The chemical problem at this site was how to cover hydrophobic side chains that lay among lysines and glutamates. The target, a dinitrogenase iron-molybdenum cofactor biosynthesis domain-containing protein, presented a stretch of strand beside a helix, and the binder was a nanobody. All structures and binding effects here are computed estimates that only experiments could confirm.

Target: MKRIALSTFNNRISSRLDSADEIQILTLKDKLVKKTETIRIIPSSPLDKIQQILELNPDVLICGGLTQLCDSKLKNSKINVIPWVKGNTEEVLKEFIEGRLSETELTSEKIN

Starting nanobody: QVQLVESGGGSVQPGGSLRLSCVVSGYTSPIIQMGWFRQVPGKGLEWVSGIFISSGVTYYADSVKGRFTISQDNAKNTVYLQMNSLKPEDTAMYYCAALLPNPYTDDYLDYWGKGTQVTVSS

A model of the two together, with the target as the first chain:
């Protein structure tokens, strides 16, 4: 089983991680979503929000934009972070399951 | 008592097409997602395709992308798997699965059909 955290707003990936109020944690087994949890992030500083996410201990974090400071804090963890993602939760999950969400592909789009 | 019934399996030559159907009955909660899996004798279960029922978002394994299409009817109790450009490697027992809410927990309950055989022979 794999736990996928999405930083969300109204069933879309939140445009910025440090302003996100909600994390959806999806438990995947055999490409099926076996469980969905919705967790409210306590209003706080950006780094405190990142710490709350770290304590949820997901295998993967899919999020929107993030600052260099937040990125650095996340890189010191075991979490596989896929940043700069846009779209509805289920469409993003489709791309993840099909293996099209990677740092290499997202970096290429950012260059354009 | 949730039941899934697959149909549409059979034998076809390479390059041929088949359309599988899966009908879900006996549910009281909305179906969350459905999917197709396959099993070759002596091997593990392989995921083929899935669909999120409410949104209609579909997704596919690399081995079938571009050849297979999952879809749903308007009542959202039947999904189809259109299989085009069939290869001998597609020979397997095909199973339908559906995920529905568990009324007592946050987990989803998965239900499985008994399968339909697809054979692609040259």
């Amino acid at each position: 089983m794999k736990r996928i955290a999405l930083s969300t707003f109204n069933n879309r990936i939140s445009s910025r991680l440090d302003s996100a109020d909600e994390i959806q944690i999806l438990t995947l087994k055999d490409k099926l979503v076996k469980k969905t949890e919705t967790i409210r992030i306590i209003p706080s500083s950006p780094l405190d929000k990142i710490q709350q996410i770290l304590e949820l201990n997901p295998d993967v974090l899919i999020c929107g934009g993030l600052t260099q400071l937040c990125d650095s804090k996340l890189k010191n963890s075991k979490i596989n972070v896929i940043p700069w993602v846009k779209g509805n939760t289920e469409e993003v999950l489709k791309e993840f399951i099909e293996g099209r969400l990677s740092e290499t592909e997202l970096t290429s789009e950012k260059i354009n | 008592q949730v039941q899934l019934v697959e149909s549409g399996g059979g034998s076809v030559q390479p390059g041929g097409s088949l359309r599988l159907s899966c009908v879900v009955s006996g549910y009281t909660s909305p179906i969350i997602q459905m999917g197709w899996f396959r099993q070759v004798p002596g091997k593990g279960l392989e995921w083929v395709s899935g669909i999120f029922i409410s949104s209609g978002v579909t997704y596919y394994a690399d081995s079938v992308k571009g050849r297979f299409t999952i879809s749903q009817d308007n009542a959202k109790n039947t999904v189809y798997l259109q299989m085009n450009s069939l290869k001998p490697e597609d020979t397997a027992m095909y199973y339908c699965a559906a995920l529905l809410p568990n009324p007592y927990t946050d987990d989803y309950l998965d239900y499985w059909g008994k399968g339909t055989q697809v054979t692609v022979s040259s």

Numbering runs sequentially along each chain, not by an antibody scheme. The nanobody's CDR1 and CDR3 met the target's strand (L32 to K35), while CDR2 lay mainly along its helix (E90 to E98). Each mutant was built on and compared with the reference, the best design so far. Substitutions always refer to the nanobody.

## Mutant 1: Q33I, D106F, D107Y

Q33 in CDR1 lay against target L32 and hydrogen-bonded to the V33 backbone. In CDR3, D106 touched target K35, while D107 grazed K34 and K35. The mutant underperformed badly in silico, with no dependable binding mode. Losing the hydrogen bond or adding two rings could have been responsible.

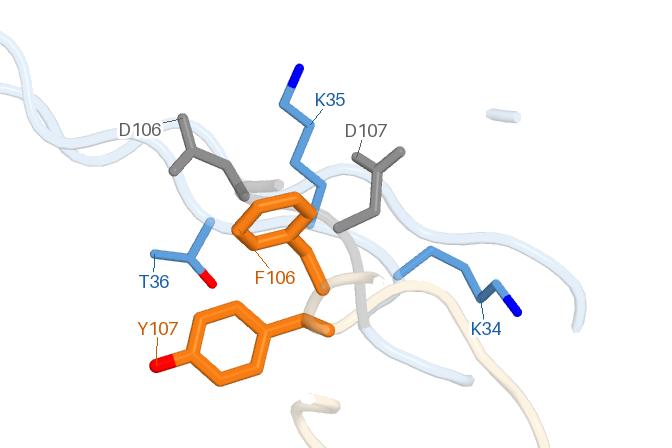
D106F and D107Y overlaid on the earlier pose near target K34, K35 and T36, with old side chains gray, new ones orange and target residues blue. In every panel, a dashed line is a polar contact in that particular model; the text follows the consensus of the predictions, so the two can differ.

## Mutant 2: Q33E, T58D, D107Q

Besides Q33 and D107, this changed CDR2's T58, whose backbone hydrogen-bonded to target K94. It came out far behind in the prediction, although D58 and D106 gained salt bridges to target K94 and K35. E33 only brushed the strand, perhaps because a carboxylate cannot donate a hydrogen bond as glutamine does.

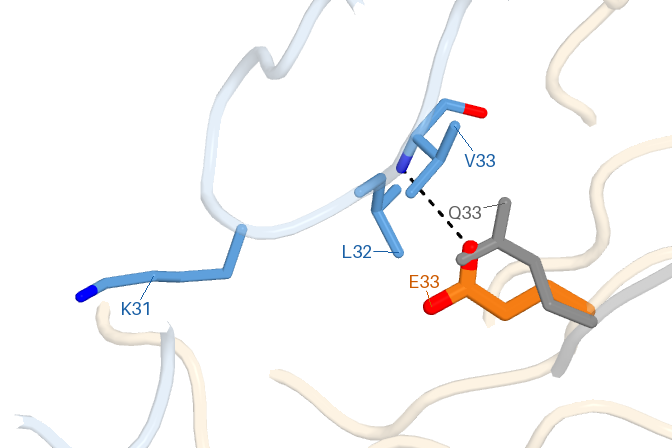
Q33E beside target K31, L32 and V33.

## Mutant 3: F52N, Y59E, D107E

In CDR2, F52 rested on target V33, E90 and L93. Y59 covered target K94, I97 and E98 and hydrogen-bonded to the K31 backbone. Replacing both, along with peripheral D107, was computed to be highly unfavorable. No reliable complex emerged, plausibly because two rings that shielded hydrophobic surface were gone.

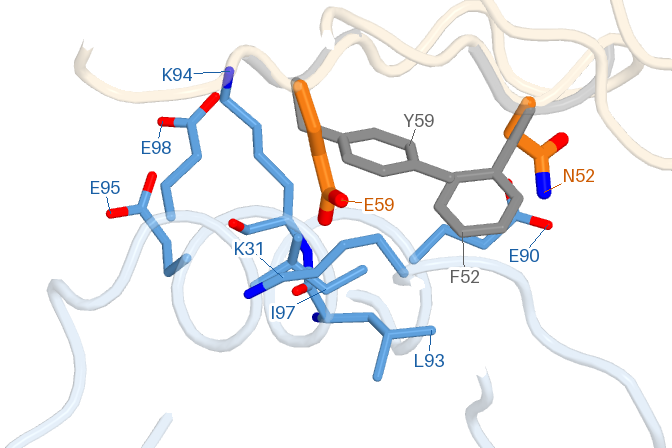
F52N and Y59E overlaid on the earlier pose near target L93, K94, I97 and E98.

## Mutant 4: Y59N, Y108F

Y59 lay along the helix, while CDR3's Y108 contacted target V33 and K34 and paired backbone to backbone with K34. The prediction put this mutant far behind, without a settled pose. Y108F removed only a hydroxyl, making Y59N the likelier cause, though neither was tested alone.

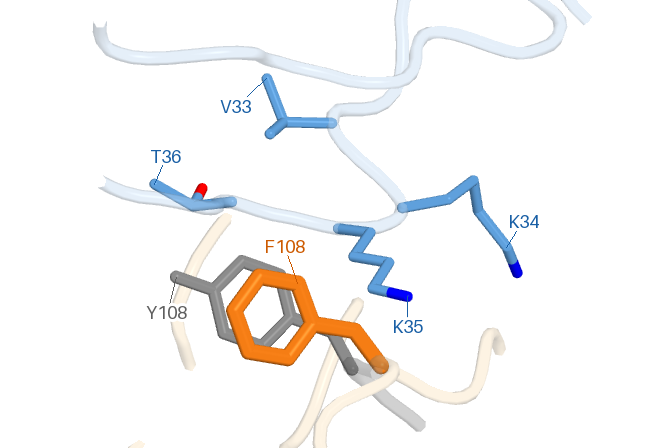
Y108F beside target V33 through T36.

## Mutant 5: S29T, D106S

S29 in CDR1 had no lasting target contact, and D106 leaned on target K35. The pair outperformed the reference in silico and was carried forward. T29 remained off the target and S106 still touched K35, so these contacts did not explain the gain.

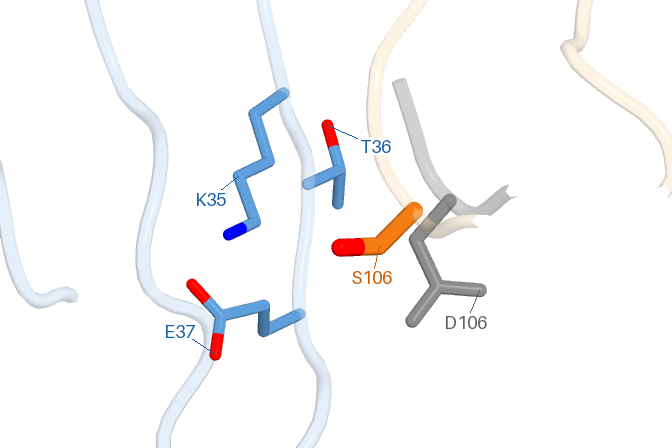
D106S beside target K35, T36 and E37.

## Mutant 6: Q33L, S55Y

Q33 now both touched and hydrogen-bonded to target V33, and CDR2's S55 hydrogen-bonded to target E90. Changing them was computed to be strongly unfavorable and left the pose uncertain. Leucine lacks a side-chain donor, and tyrosine's hydroxyl probably reached too far to replace serine's.

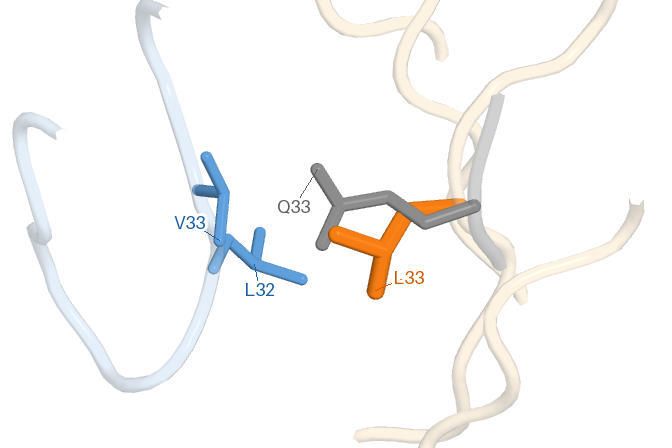
Q33L overlaid on the earlier pose near target L32 and V33.

## Mutant 7: T58I, Y59N, Y108Q

T58 and Y59 held the target's helix, and Y108 held its strand, now also hydrogen-bonding to T36. This mutant came out far behind in the prediction, with no credible docking arrangement. Removing a ring from each patch may have weakened both.

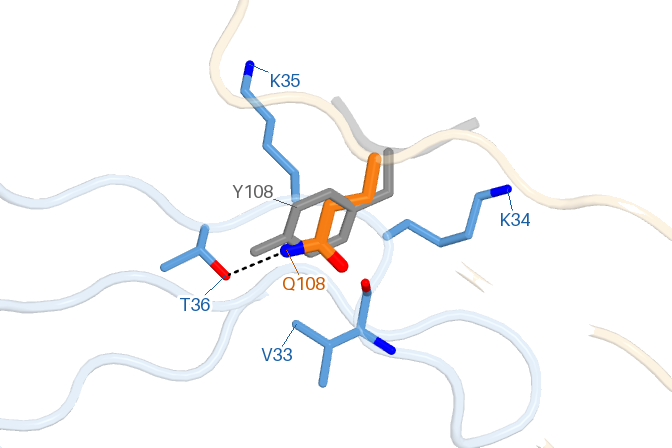
Y108Q beside target V33 through T36.

## Mutant 8: Q33W

Here only Q33, the partner of target V33, changed. The substitution underperformed severely in silico and yielded no trustworthy pose. An indole was probably unable to fit there while reproducing the amide's hydrogen bond.

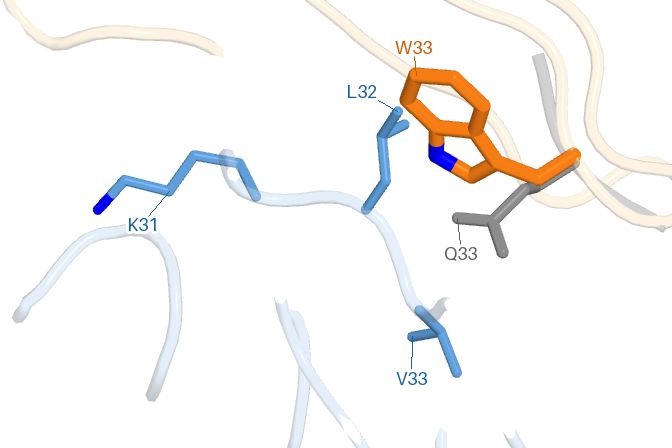
Q33W overlaid on the earlier pose near target K31, L32 and V33.

## Mutant 9: F52H, Y59W

F52 covered target V33, E90 and L93, and Y59 covered K94, I97 and E98. Exchanging them for other rings was computed to be very unfavorable, and no convincing complex formed. Aromaticity alone apparently did not suffice, since size or polarity also mattered.

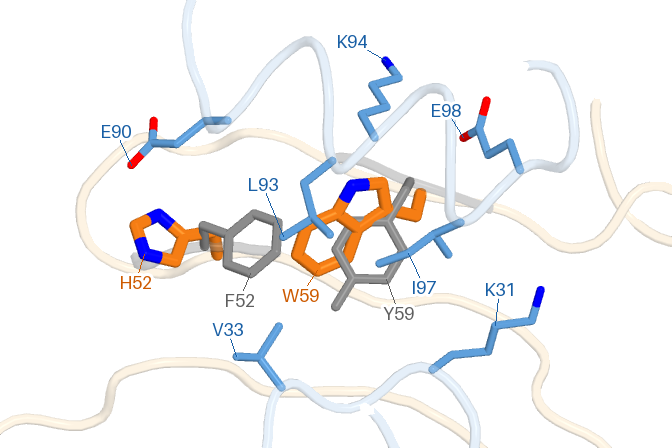
F52H and Y59W near target E90, L93, K94 and I97.

## Mutant 10: Y108D

Y108 touched target V33 and K34, with hydrogen bonds to K34 and T36. Aspartate came out far behind in the prediction. It kept the K34 contacts but lost V33 and T36, and S106 left K35. A short, charged side chain likely made poor cover for valine.

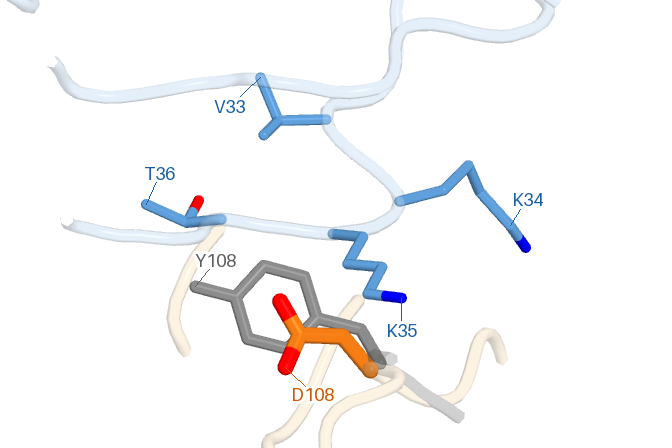
Y108D beside target V33 through T36.

## Mutant 11: F52P, S106R, D107N

F52 bridged the target's strand and helix, S106 touched target K35, and D107 sat at the margin. In silico, the mutant underperformed heavily and had no well-defined pose. Proline could have distorted CDR2, and arginine brought positive charge toward the target's lysines.

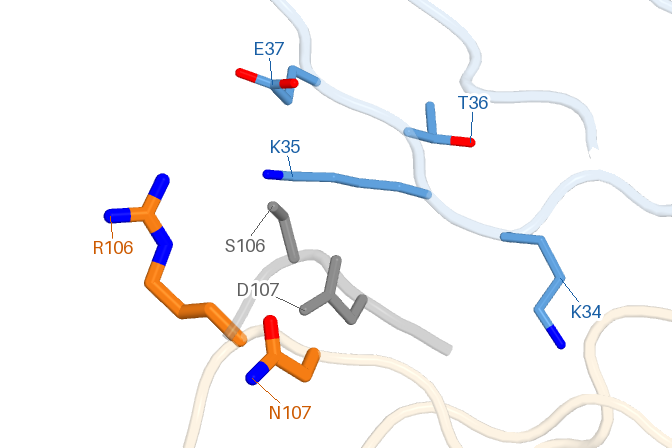
S106R and D107N overlaid on the earlier pose near target K34 through E37.

## Mutant 12: Y108I

The ring lying on target V33 and K34 gave way to isoleucine. This was computed to be unfavorable, though less so than aspartate. I108 retained both contacts and the backbone pairing and reached target K35, but the T36 hydrogen bond and S106's contact disappeared. Hydrophobicity seemed to compensate only partly.

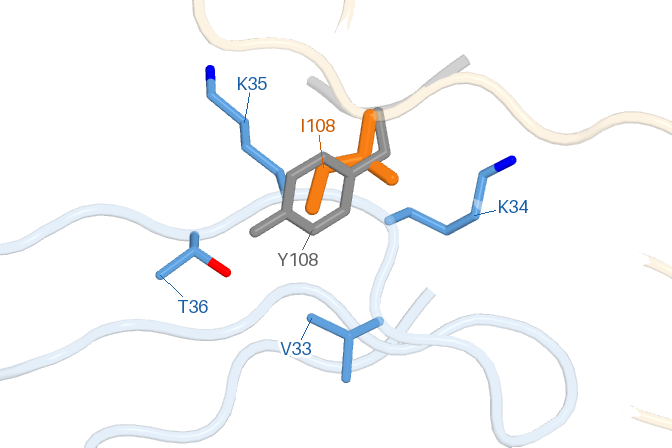
Y108I beside target V33 through T36.

## Mutant 13: F52V, T58L

F52 sat over target V33, E90 and L93, and T58's backbone bound K94. These substitutions came out far behind in the prediction, leaving no reliable pose. Valine may have been too short to fill the ring's space, although T58L could also have contributed.

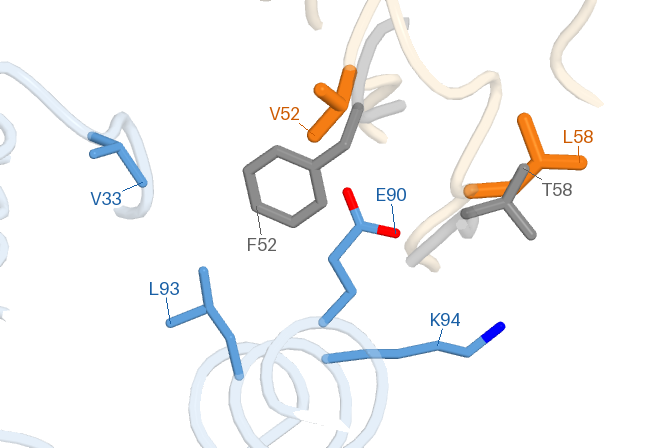
F52V and T58L near target V33, E90, L93 and K94.

## Mutant 14: L99V

L99 in CDR3 rested against target L32. Valine was computed to be favorable and joined the reference. V99 kept that contact, Q33 and framework W112 also met L32, and Q33 added a hydrogen bond to the target's K31 backbone. Packing was lost between Q33 or F52 and target V33, and between S106 and K35. The smaller side chain possibly let the nanobody settle more closely around L32.

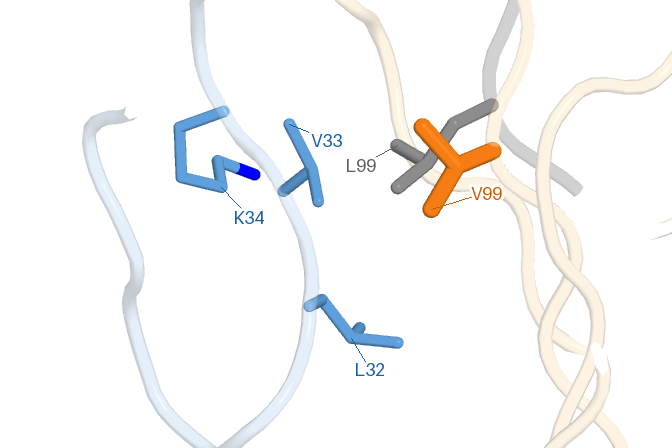
L99V beside target L32, V33 and K34.

## Mutant 15: T105S, Y108L, D110E

In CDR3, T105 had no persistent contact, Y108 spanned target V33, K34 and T36, and D110 formed a salt bridge with K34. The trio came out ahead in the prediction and became the reference.

S105 stayed clear of the target. L108 gave up T36 but held V33 and K34, and E110 kept the salt bridge while reaching L32. S106 regained K35 and paired with the T36 backbone. Glutamate's extra methylene and the added pairing may have helped, but no substitution was isolated.

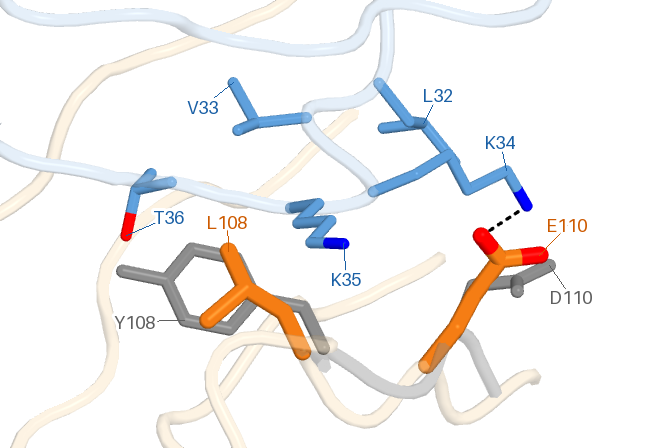
Y108L and D110E beside target L32 through T36.

## Mutant 16: S106A

S106 touched target K35 and paired with the T36 backbone. Alanine was computed to be essentially neutral, so serine stayed. Both contacts survived, suggesting that the hydroxyl contributed little.

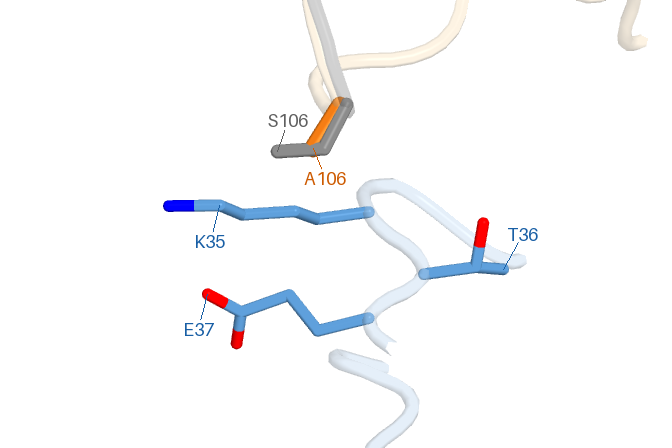
S106A beside target K35, T36 and E37.

## Mutant 17: F52R, V57H

F52 contacted target E90 and L93, and V57 in CDR2 contacted E90, E91 and K94. The pair underperformed by a wide margin in silico, with no dependable pose. Despite the nearby glutamates, these positions seemed better suited to nonpolar packing.

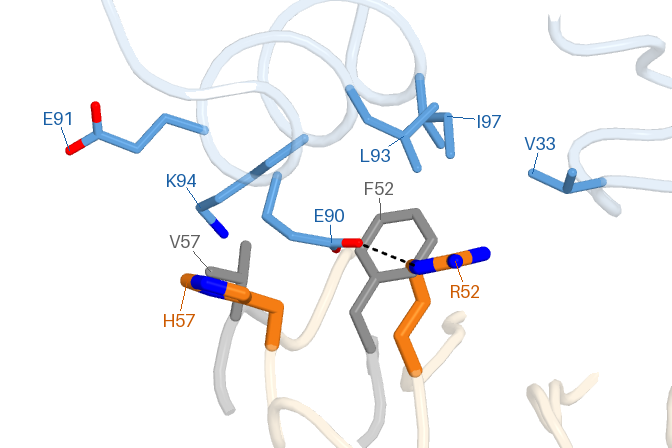
F52R and V57H near target E90, E91, L93 and K94.

## Mutant 18: V99P, D107Q, L108E

V99 touched target L32, D107 skimmed K34 and K35, and L108 lay on V33 and K34. The mutant was computed to be highly unfavorable. P99 touched L32 and K34, and Q107 had no steady partner. E108 met K34 and K35 but lost V33, and both CDR3 backbone pairings vanished. Proline or the new charge may have displaced the loop.

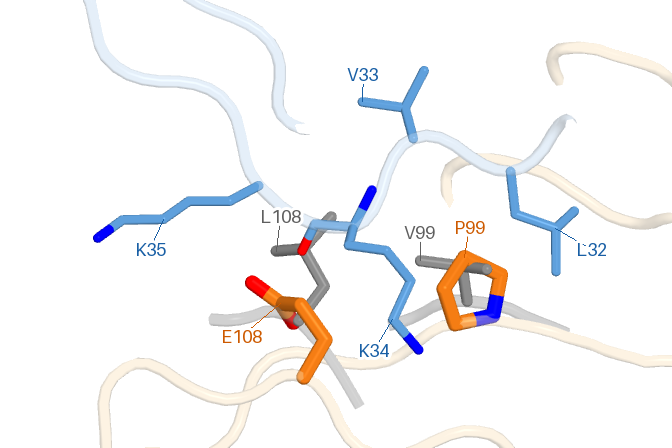
V99P and L108E near target L32 through K35, with the old binder overlaid on the new pose.

## What the predictions favored

The best design was mutant 15, carrying S29T, L99V, T105S, D106S, Y108L and D110E. It came out far ahead of the start, with a confidently modelled interface.

Final nanobody: QVQLVESGGGSVQPGGSLRLSCVVSGYTTPIIQMGWFRQVPGKGLEWVSGIFISSGVTYYADSVKGRFTISQDNAKNTVYLQMNSLKPEDTAMYYCAAVLPNPYSSDLLEYWGKGTQVTVSS

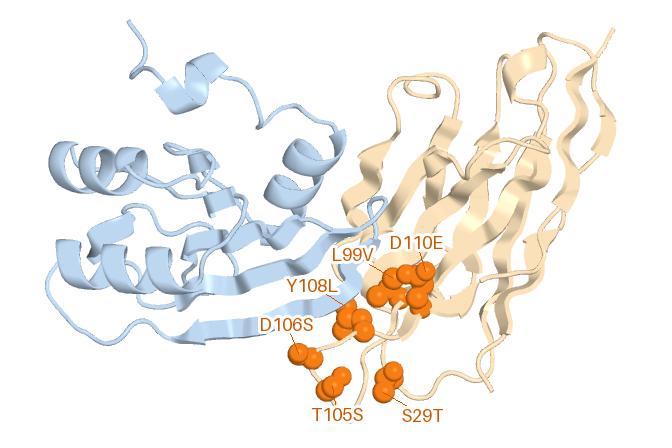
The final complex, with the target pale blue, the binder pale orange and side chains that differ from the start as orange spheres.

Along the target's strand, the predictions favored nonpolar contact around L32, supplied by the nanobody's F37, V99, W112 and the stem of E110, whose acid paired with target K34. They also favored Q33's amide facing the backbone, a small residue at 106, and tyrosine or, alongside its companion substitutions, leucine at 108.

Along the helix, the preferred arrangement kept F52 on target L93, W47 and Y59 on I97, V57 against E90, E91 and K94, and S55 hydrogen-bonded to E90. The backbones of T58 and Y60 bound target K94 and E98, and K65 paired with E98.

Every mutant that replaced Q33, F52 or Y59 fell far behind in the prediction, though most carried several substitutions. The predictions also argued against acids at 108 and against adding charge simply because an opposite one lay nearby.